# Mutating a minibinder against a cupredoxin family protein

The surface that the binder covered was a patch of loops, rich in aromatic and small nonpolar side chains, on a cupredoxin family copper-binding protein from the Terrabacteria group. The binder was a helical miniprotein of 63 residues. All structures were computer models, and all effects on binding were predicted from them rather than measured.

Target sequence, possibly one domain of the protein: MVLLAGCRAPAPTPTPQPSPTATLAPTPGPSPTAAPTSPPTPAPSAQQVSIEGFAFSPQTITVARGTTVVLTNKDAVPHTVTSDDSVFDSGSLAQGATYSYIFDQSGTFTYYCAFHPYMKGTVIVQ

Starting binder sequence: SYKAIVYALEILYAKGKLSREDKEKAYAYLKRVLEEYKDDEDNRNFYEITEWLYNGIKKELGL

Structure prediction before any mutation:
């Protein structure tokens, strides 16, 4: 089983509807520190990277093992996400296309765009 | 070199800063670059992005 390898769960997915409703019934009153009930962290365990202006942004990220990194090409020009050590390669990403990779091993992973080799990025996995 | 000029054209194209006249000049230039590199396996990625730019400009010129 590979949750740490990123394939454990066929995504439980779809249900994270924002809520509207029932979960709040239990503490309608004064929330001692409103924080406990509402931090809107609908964040999946995913980290976003934009490919824009011929650059990866942020250029360096640090994530926990098991984090999915999602890269989105916002440039009109195609780009790739190509690892230096051949661990991952998106192939050509047209404008608006995304590439996702699950980093389940600690280490430092560098990558570049094969069309524009001066574009470089780094993922540090702790 | 061919590569430096093509990369500059890509940036200008992506930013919408090529006039129609500039697009016509770029089109002719890129056609020559593609012919020069068509069988160059060591530069396959450069050829691919150059071809993408050439075809994009060709479409915008209506050719």
């Amino acid at each position: 089983m590979v949750l740490l390898a990123g394939c454990r769960a066929p995504a439980p997915t779809p249900t994270p509807q924002p809520s509207p409703t029932a979960t709040l019934a239990p503490t309608p009153g004064p929330s001692p520190t409103a924080a406990p009930t509402s931090p809107p962290t609908p964040a999946p365990s995913a980290q976003q990277v934009s490919i824009e202006g011929f650059a990866f942004s942020p250029q360096t990220i640090t994530v926990a093992r098991g984090t999915t990194v999602v890269l989105t090409n916002k440039d009109a020009v195609p780009h790739t996400v190509t690892s230096d050590d051949s661990v991952f390669d998106s192939g050509s990403l047209a404008q608006g296309a995304t590439y996702s990779y699950i980093f389940d091993q600690s280490g430092t992973f560098t990558y570049y765009c094969a069309f524009h080799p001066y574009m470089k990025g780094t993922v540090i996995v702790q | 070199s061919y590569k430096a000029i093509v990369y500059a054209l890509e940036i200008l194209y992506a930013k919408g800063k090529l006039s129609r006249e500039d697009k016509e000049k770029a089109y002719a230039y890129l056609k020559r670059v593609l012919e020069e590199y068509k069988d160059d396996e060591d530069n396959r990625n450069f050829y691919e992005i150059t071809e993408w730019l050439y075809n994009g400009i060709k479409k915008e010129l209506g050719l």

From the binder's helix 1, Tyr7 lay against target His116, Glu10 hydrogen-bonded to that histidine, and Ile11 touched target Phe54. From helix 3, Asn45 met target Ala114 and Glu48 met target Phe115. Binder Ile49 sat among the target's Val77, Pro78, Phe115 and His116, while binder Trp52 covered the target's Ala76, Val77 and Pro78. Each step mutated the running best binder, initially this starting design.

Step 1. Introduced into the starting design, p.Tyr2Asp, p.Asn45Lys and p.Lys59Glu produced a gain in predicted binding. Binder positions 2 and 59 had no steady target contact before or after. Lys45 kept the asparagine's contact with target Ala114 and added Phe115, plausibly because its longer hydrocarbon stem could reach the ring. No mutation could be credited alone, and all three were carried forward.

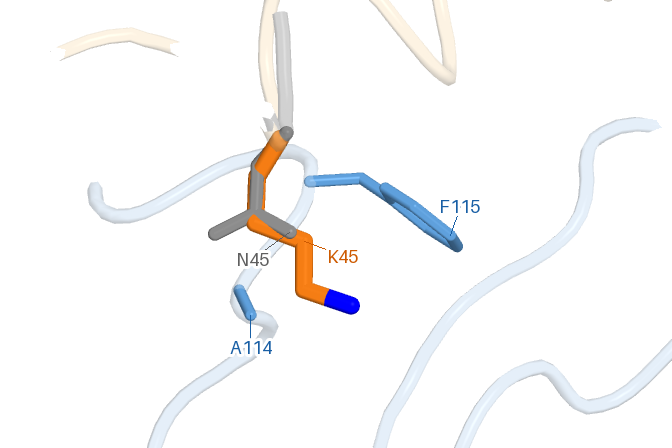
Close-up of p.Asn45Lys, with the old side chain gray, the new one orange, and target Ala114 and Phe115 blue. Only one of the repeated predictions is pictured each time, with dashes for its possible hydrogen bonds; some don't hold up in repeat predictions, and the text doesn't count them.

Step 2. The pair p.Ala14Pro and p.Lys45Ile was worth a look, because it greatly impaired predicted binding. Binder Ala14 had grazed target Phe54 and Val77, and Lys45 had rested on target Ala114 and Phe115, but the variant could not be placed with confidence. Proline lacks a backbone amide hydrogen and may have disrupted helix 1. Neither mutation was kept.

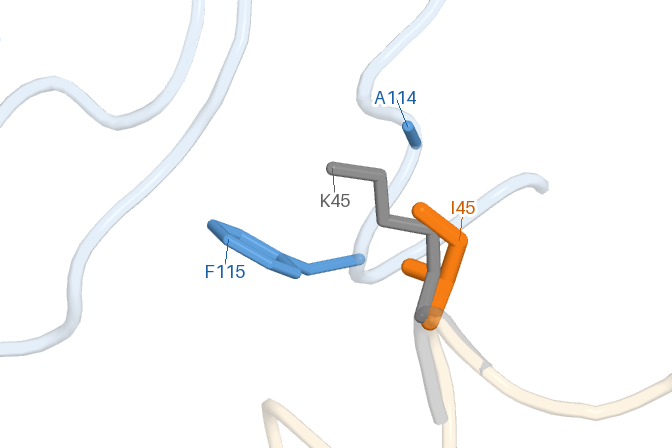
p.Lys45Ile, laid onto the earlier pose, beside target Ala114 and Phe115.

Step 3. The change was p.Lys45Gln with p.Ile49Val, and the binder's predicted hold became far looser. No reliable pose emerged. Valine is one carbon smaller than isoleucine and may have underfilled the space among target Val77, Pro78, Phe115 and His116, although losing the lysine could also have mattered. The running best stood.

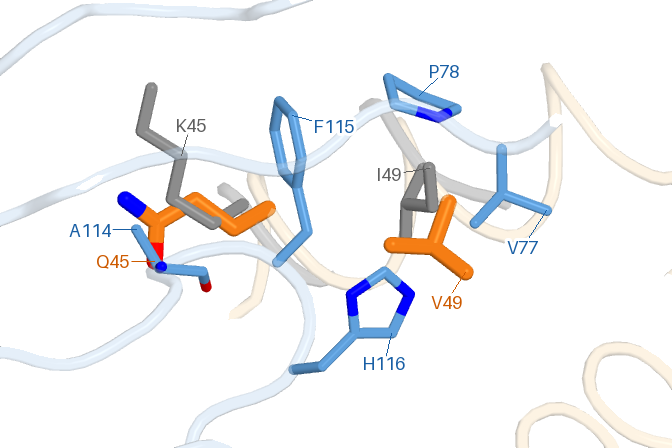
p.Ile49Val and p.Lys45Gln with target Val77, Pro78, Ala114, Phe115 and His116.

Step 4. Introduced into the running best, p.Ala14Leu, p.Lys45Leu and p.Glu48Ala produced a large loss in predicted binding. Binder Lys45 and Glu48 had both leaned on target Phe115, so shortening them might have uncovered its ring, while leucine at 14 added bulk near the target. The new contacts were uncertain, and the set was dropped.

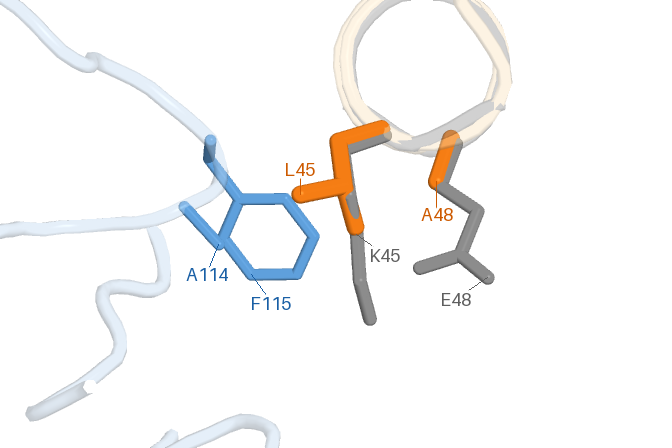
p.Lys45Leu and p.Glu48Ala, laid onto the earlier pose, with target Ala114 and Phe115.

Step 5. The combination of p.Tyr7Asp, p.Glu48Leu and p.Ile49Leu deserved a look, because it sharply weakened modelled binding. In the running best, Tyr7 lay against target His116 and Tyr118, and aspartate replaced that broad ring with a short, charged group. Both leucines also reshaped the surface facing target Phe115. The variant had no dependable pose to distinguish these effects and was discarded.

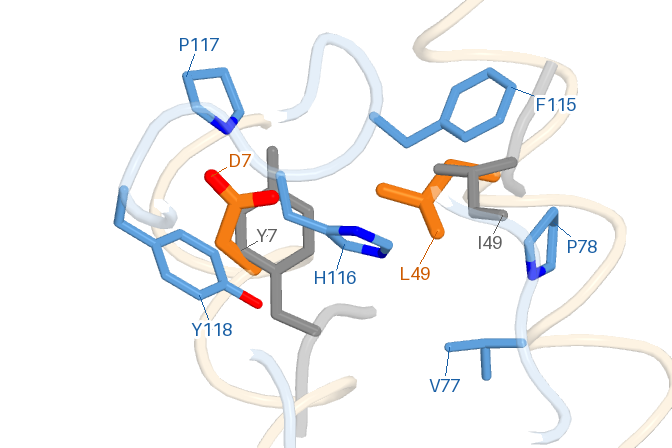
p.Ile49Leu and p.Tyr7Asp near target Pro78, Phe115, His116 and Tyr118.

Step 6. With p.Glu48Val and p.Ile49Tyr, the computed hold on the target was much looser. Both original residues had touched target Phe115, and the variant's placement was unresolved. Tyrosine may have been too large for the isoleucine's niche, and valine generally favors helices less than glutamate does. Neither was retained.

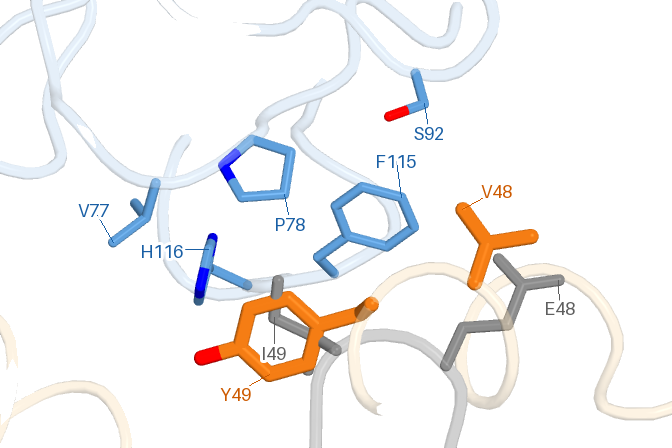
p.Ile49Tyr and p.Glu48Val near target Val77, Pro78, Phe115 and His116.

Step 7. Made in the running best, p.Ala8Ile and p.Glu10Gln produced a gain in computed binding. Binder position 8 had no steady target contact in either form. Gln10 preserved the hydrogen bond to target His116 and touched Val77 instead of Phe54. The pose shifted: binder Tyr7 gained target Phe54 and lost Tyr118, and binder Ile49 left target Val77 and His116. A neutral amide may have been easier to bury here than a carboxylate, but Ile8 could have contributed through the binder's own packing. Both were carried forward.

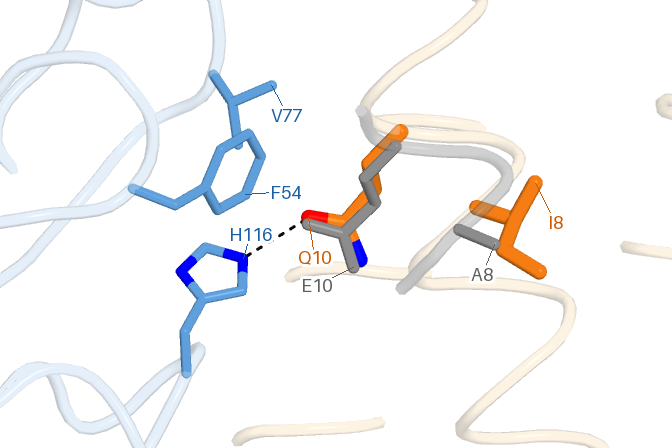
p.Glu10Gln and p.Ala8Ile with target Phe54, Val77 and His116.

Step 8. The pair p.Tyr7Gln and p.Ile49Met merited attention, because it severely impaired predicted binding. Binder Tyr7 had covered target Phe54 and His116, and binder Ile49 had fitted against target Pro78 and Phe115. More flexible side chains perhaps failed to reproduce those shapes. The variant lacked a trustworthy pose and was set aside.

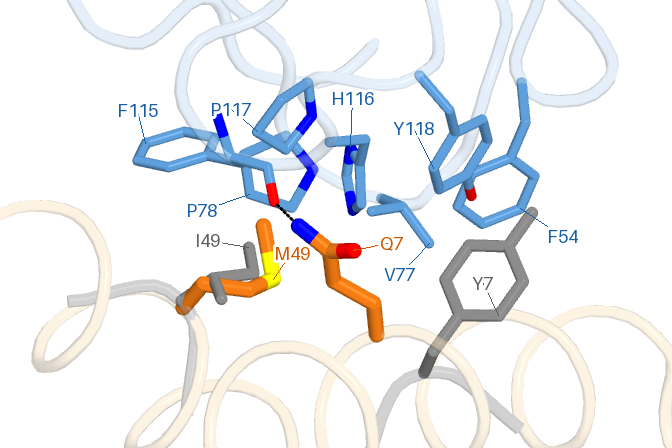
p.Ile49Met and p.Tyr7Gln near target Phe54, Pro78, Phe115 and His116.

Step 9. The change was p.Ala14Val with p.Ile49Tyr, and the modelled hold became far looser. Binder Ala14 had only brushed target Ala76 and Val77, whereas Ile49 sat directly against the target. Either enlargement could have caused crowding, though no clear binding arrangement emerged to show it. The running best was unchanged.

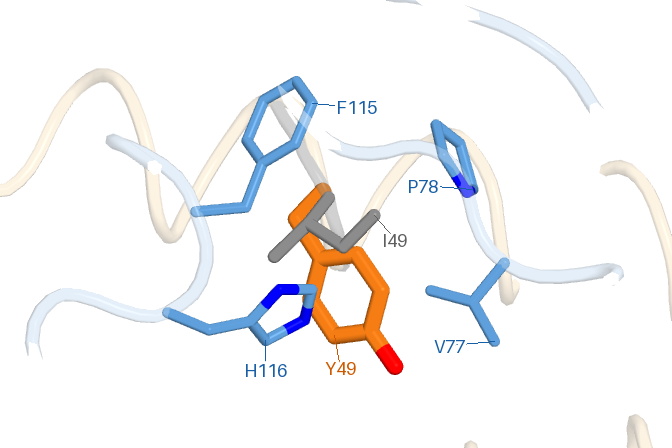
p.Ile49Tyr, laid onto the earlier pose, with target Val77, Pro78, Phe115 and His116.

Step 10. Introduced alone, p.Lys45Trp produced a loss in predicted binding. Tryptophan touched target Ala114 and Phe115 just as lysine had, so the contacts did not explain the result. Offering a large ring to the target's phenylalanine was not enough, and Lys45 stayed.

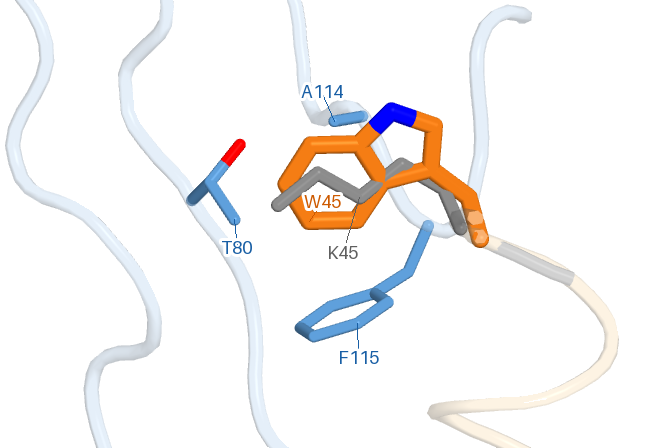
p.Lys45Trp with target Thr80, Ala114 and Phe115.

Step 11. The mutation p.Lys45Leu was worth a look, because it greatly weakened computed binding. Leucine still met target Ala114 and Phe115, but binder Gln10 lost its contact with target Val77. Position 45 may have suited a long, slender chain whose charged tip could remain in water, which asparagine, tryptophan and leucine could not supply. Lysine was retained.

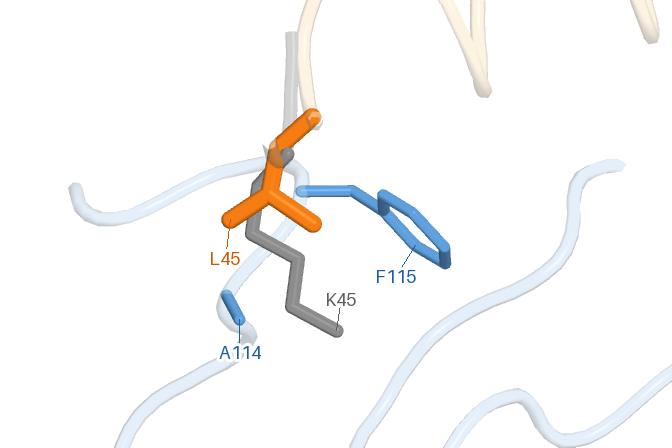
p.Lys45Leu with target Ala114 and Phe115.

Step 12. With p.Gln10Ile and p.Glu48Tyr, the predicted grip was far looser. Isoleucine's side chain could not replace the glutamine's hydrogen bond to target His116, and tyrosine added bulk where glutamate had met target Phe115. Either might have been responsible. The variant could not be reliably positioned and was dropped.

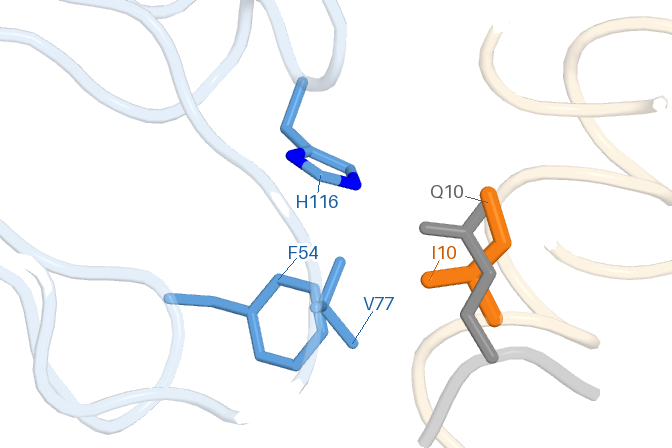
p.Gln10Ile with target Phe54, Val77 and His116.

Step 13. Placed in the running best, p.Lys45Tyr and p.Ile49Val produced a large loss in modelled binding. Binder Tyr45 still reached target Ala114 and Phe115, but binder Val49 kept only Phe115 and lost Pro78. This suggested that isoleucine's extra carbon helped bridge the two target loops, although the tyrosine could have shared the blame. Neither was kept.

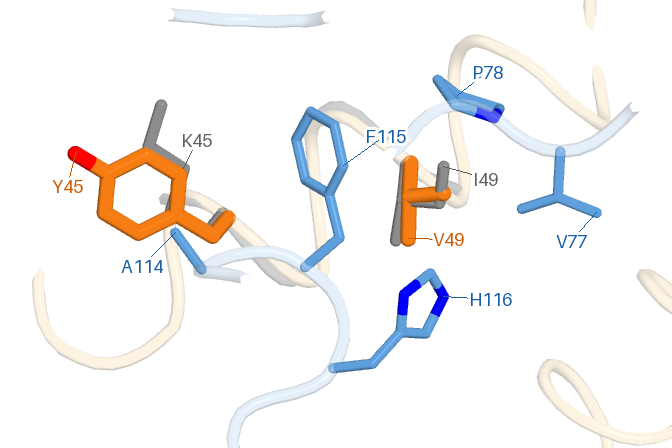
p.Ile49Val and p.Lys45Tyr near target Pro78, Ala114 and Phe115.

Step 14. The single mutation p.Gln10Ala deserved attention, because it sharply reduced predicted binding. Glutamine had touched target Val77 and hydrogen-bonded to His116, whereas the alanine variant had no convincing pose. The cost belonged to this position alone, probably reflecting lost reach and hydrogen bonding. Gln10 stayed.

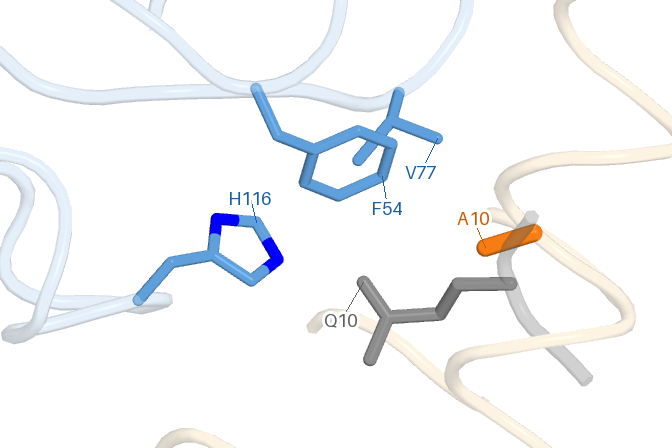
p.Gln10Ala with target Phe54, Val77 and His116.

Step 15. The change was p.Ile49Tyr alone, and the computed hold became far looser. The placement was again uncertain, so tyrosine was sufficient to do harm without its companions from steps 6 and 9. Its rigid, hydroxyl-tipped ring probably fitted poorly against target Pro78 and Phe115. Ile49 remained.

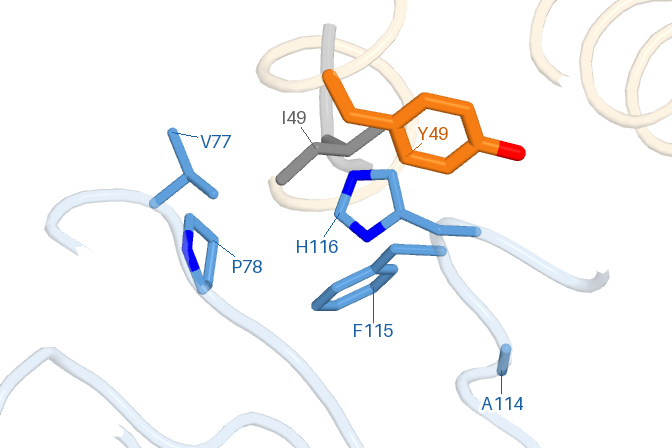
p.Ile49Tyr with target Val77, Pro78, Ala114, Phe115 and His116.

Step 16. Introduced into the running best, p.Gly56Glu produced a gain in predicted binding. Neither residue at this helix 3 position made steady contact with the target, although binder Gln10 gained contact with target Phe54. Glutamate favors helices more than glycine does, so it may have helped indirectly by steadying the helix that carried Ile49 and Trp52. It was carried forward.

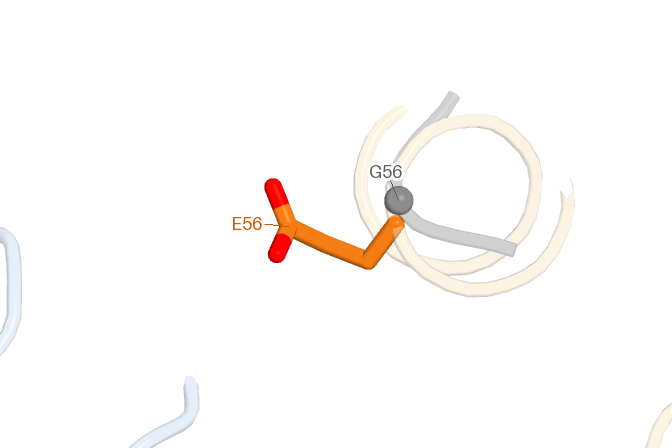
p.Gly56Glu, with no target residue close enough to be drawn.

Step 17. The pair p.Lys45Arg and p.Glu48Lys was worth examining, because it greatly impaired modelled binding. Binder Arg45 kept target Ala114 but lost Phe115, which binder Lys48 still touched. Positions 45 and 48 lay about a helical turn apart, so reversing the charge at 48 may also have turned an attraction into a repulsion. Both were discarded.

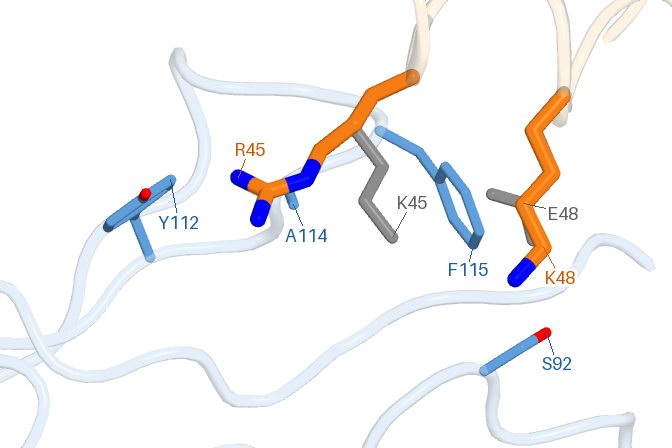
p.Lys45Arg and p.Glu48Lys with target Ser92, Tyr112, Ala114 and Phe115.

Step 18. With p.Tyr7Met, p.Gln10Asn and p.Ile49Thr, the expected hold was much looser. In the running best, Tyr7 touched target Phe54, His116 and Tyr118, hydrogen-bonding to the last. Methionine lacked its ring and hydroxyl, asparagine shortened the reach toward target His116, and threonine brought polarity to a nonpolar contact. Without a credible pose, the causes could not be separated. None was kept.

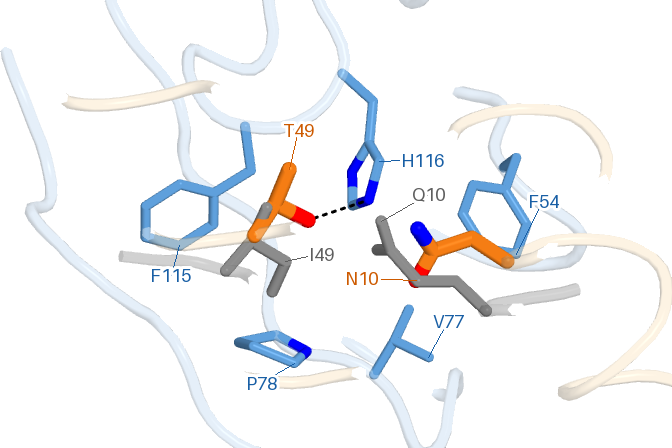
p.Ile49Thr and p.Gln10Asn with target Phe54, Val77, Pro78, Phe115 and His116.

Step 19. Introduced together, p.Ala14Glu, p.Lys45Glu and p.Trp52Met produced a large loss in predicted binding. Methionine probably could not match the tryptophan's broad coverage of target Ala76, Val77 and Pro78, and both glutamates put negative charge beside nonpolar target residues. The binding arrangement was unresolved, and the running best stood.

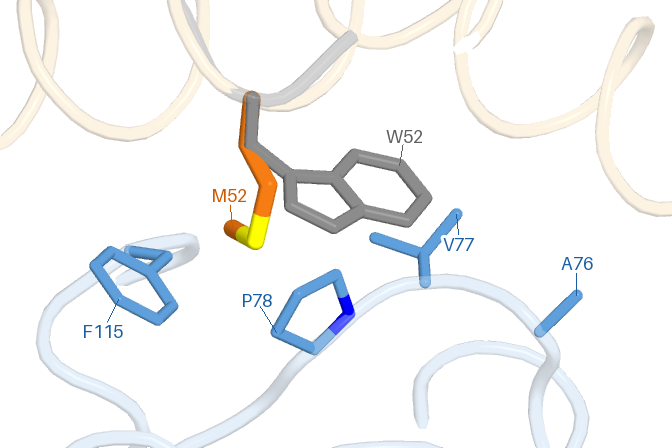
p.Trp52Met, laid onto the earlier pose, with target Ala76, Val77, Pro78 and Phe115.

The overall best was the design from step 16, carrying p.Tyr2Asp, p.Ala8Ile, p.Glu10Gln, p.Asn45Lys, p.Gly56Glu and p.Lys59Glu. Its interface was modelled with confidence, and it was predicted to bind far better than the starting design.

Final binder sequence: SDKAIVYILQILYAKGKLSREDKEKAYAYLKRVLEEYKDDEDNRKFYEITEWLYNEIKEELGL

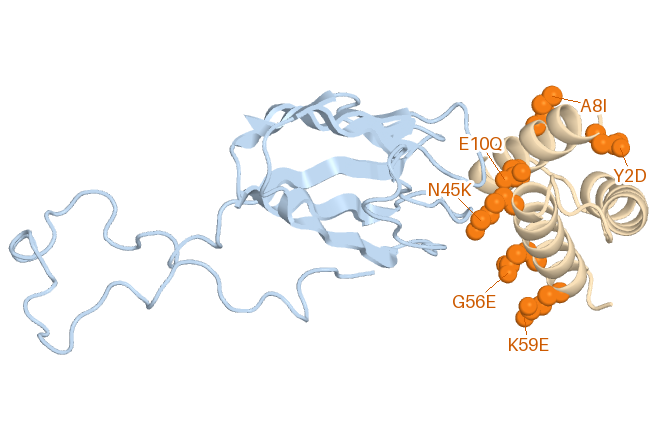
The whole final complex, with the target pale blue, the binder pale orange, and side chains that differ from the start as orange spheres.

For this target, the predictions favored closely fitted nonpolar packing supported by hydrogen bonds. On binder helix 1, that meant an aromatic Tyr7 against target Phe54, His116 and Tyr118, a long neutral Gln10 hydrogen-bonded to target His116, and an aliphatic Ile11 on target Phe54. On helix 3, it meant the slender Lys45 and Glu48 against target Phe115, a branched Ile49 bridging target Pro78 and Phe115, and a broad Trp52 over target Ala76 to Pro78. Away from the interface, glutamate was favored over glycine at binder position 56.

The clearest things to avoid in the binder, each predicted to weaken binding alone, were alanine at 10, leucine or tryptophan at 45, and tyrosine at 49. Every variant that replaced Tyr7, Ala14, Glu48 or Trp52 also fared poorly, but always alongside other mutations, and Ile11 was never varied, so the case for keeping those residues was less certain.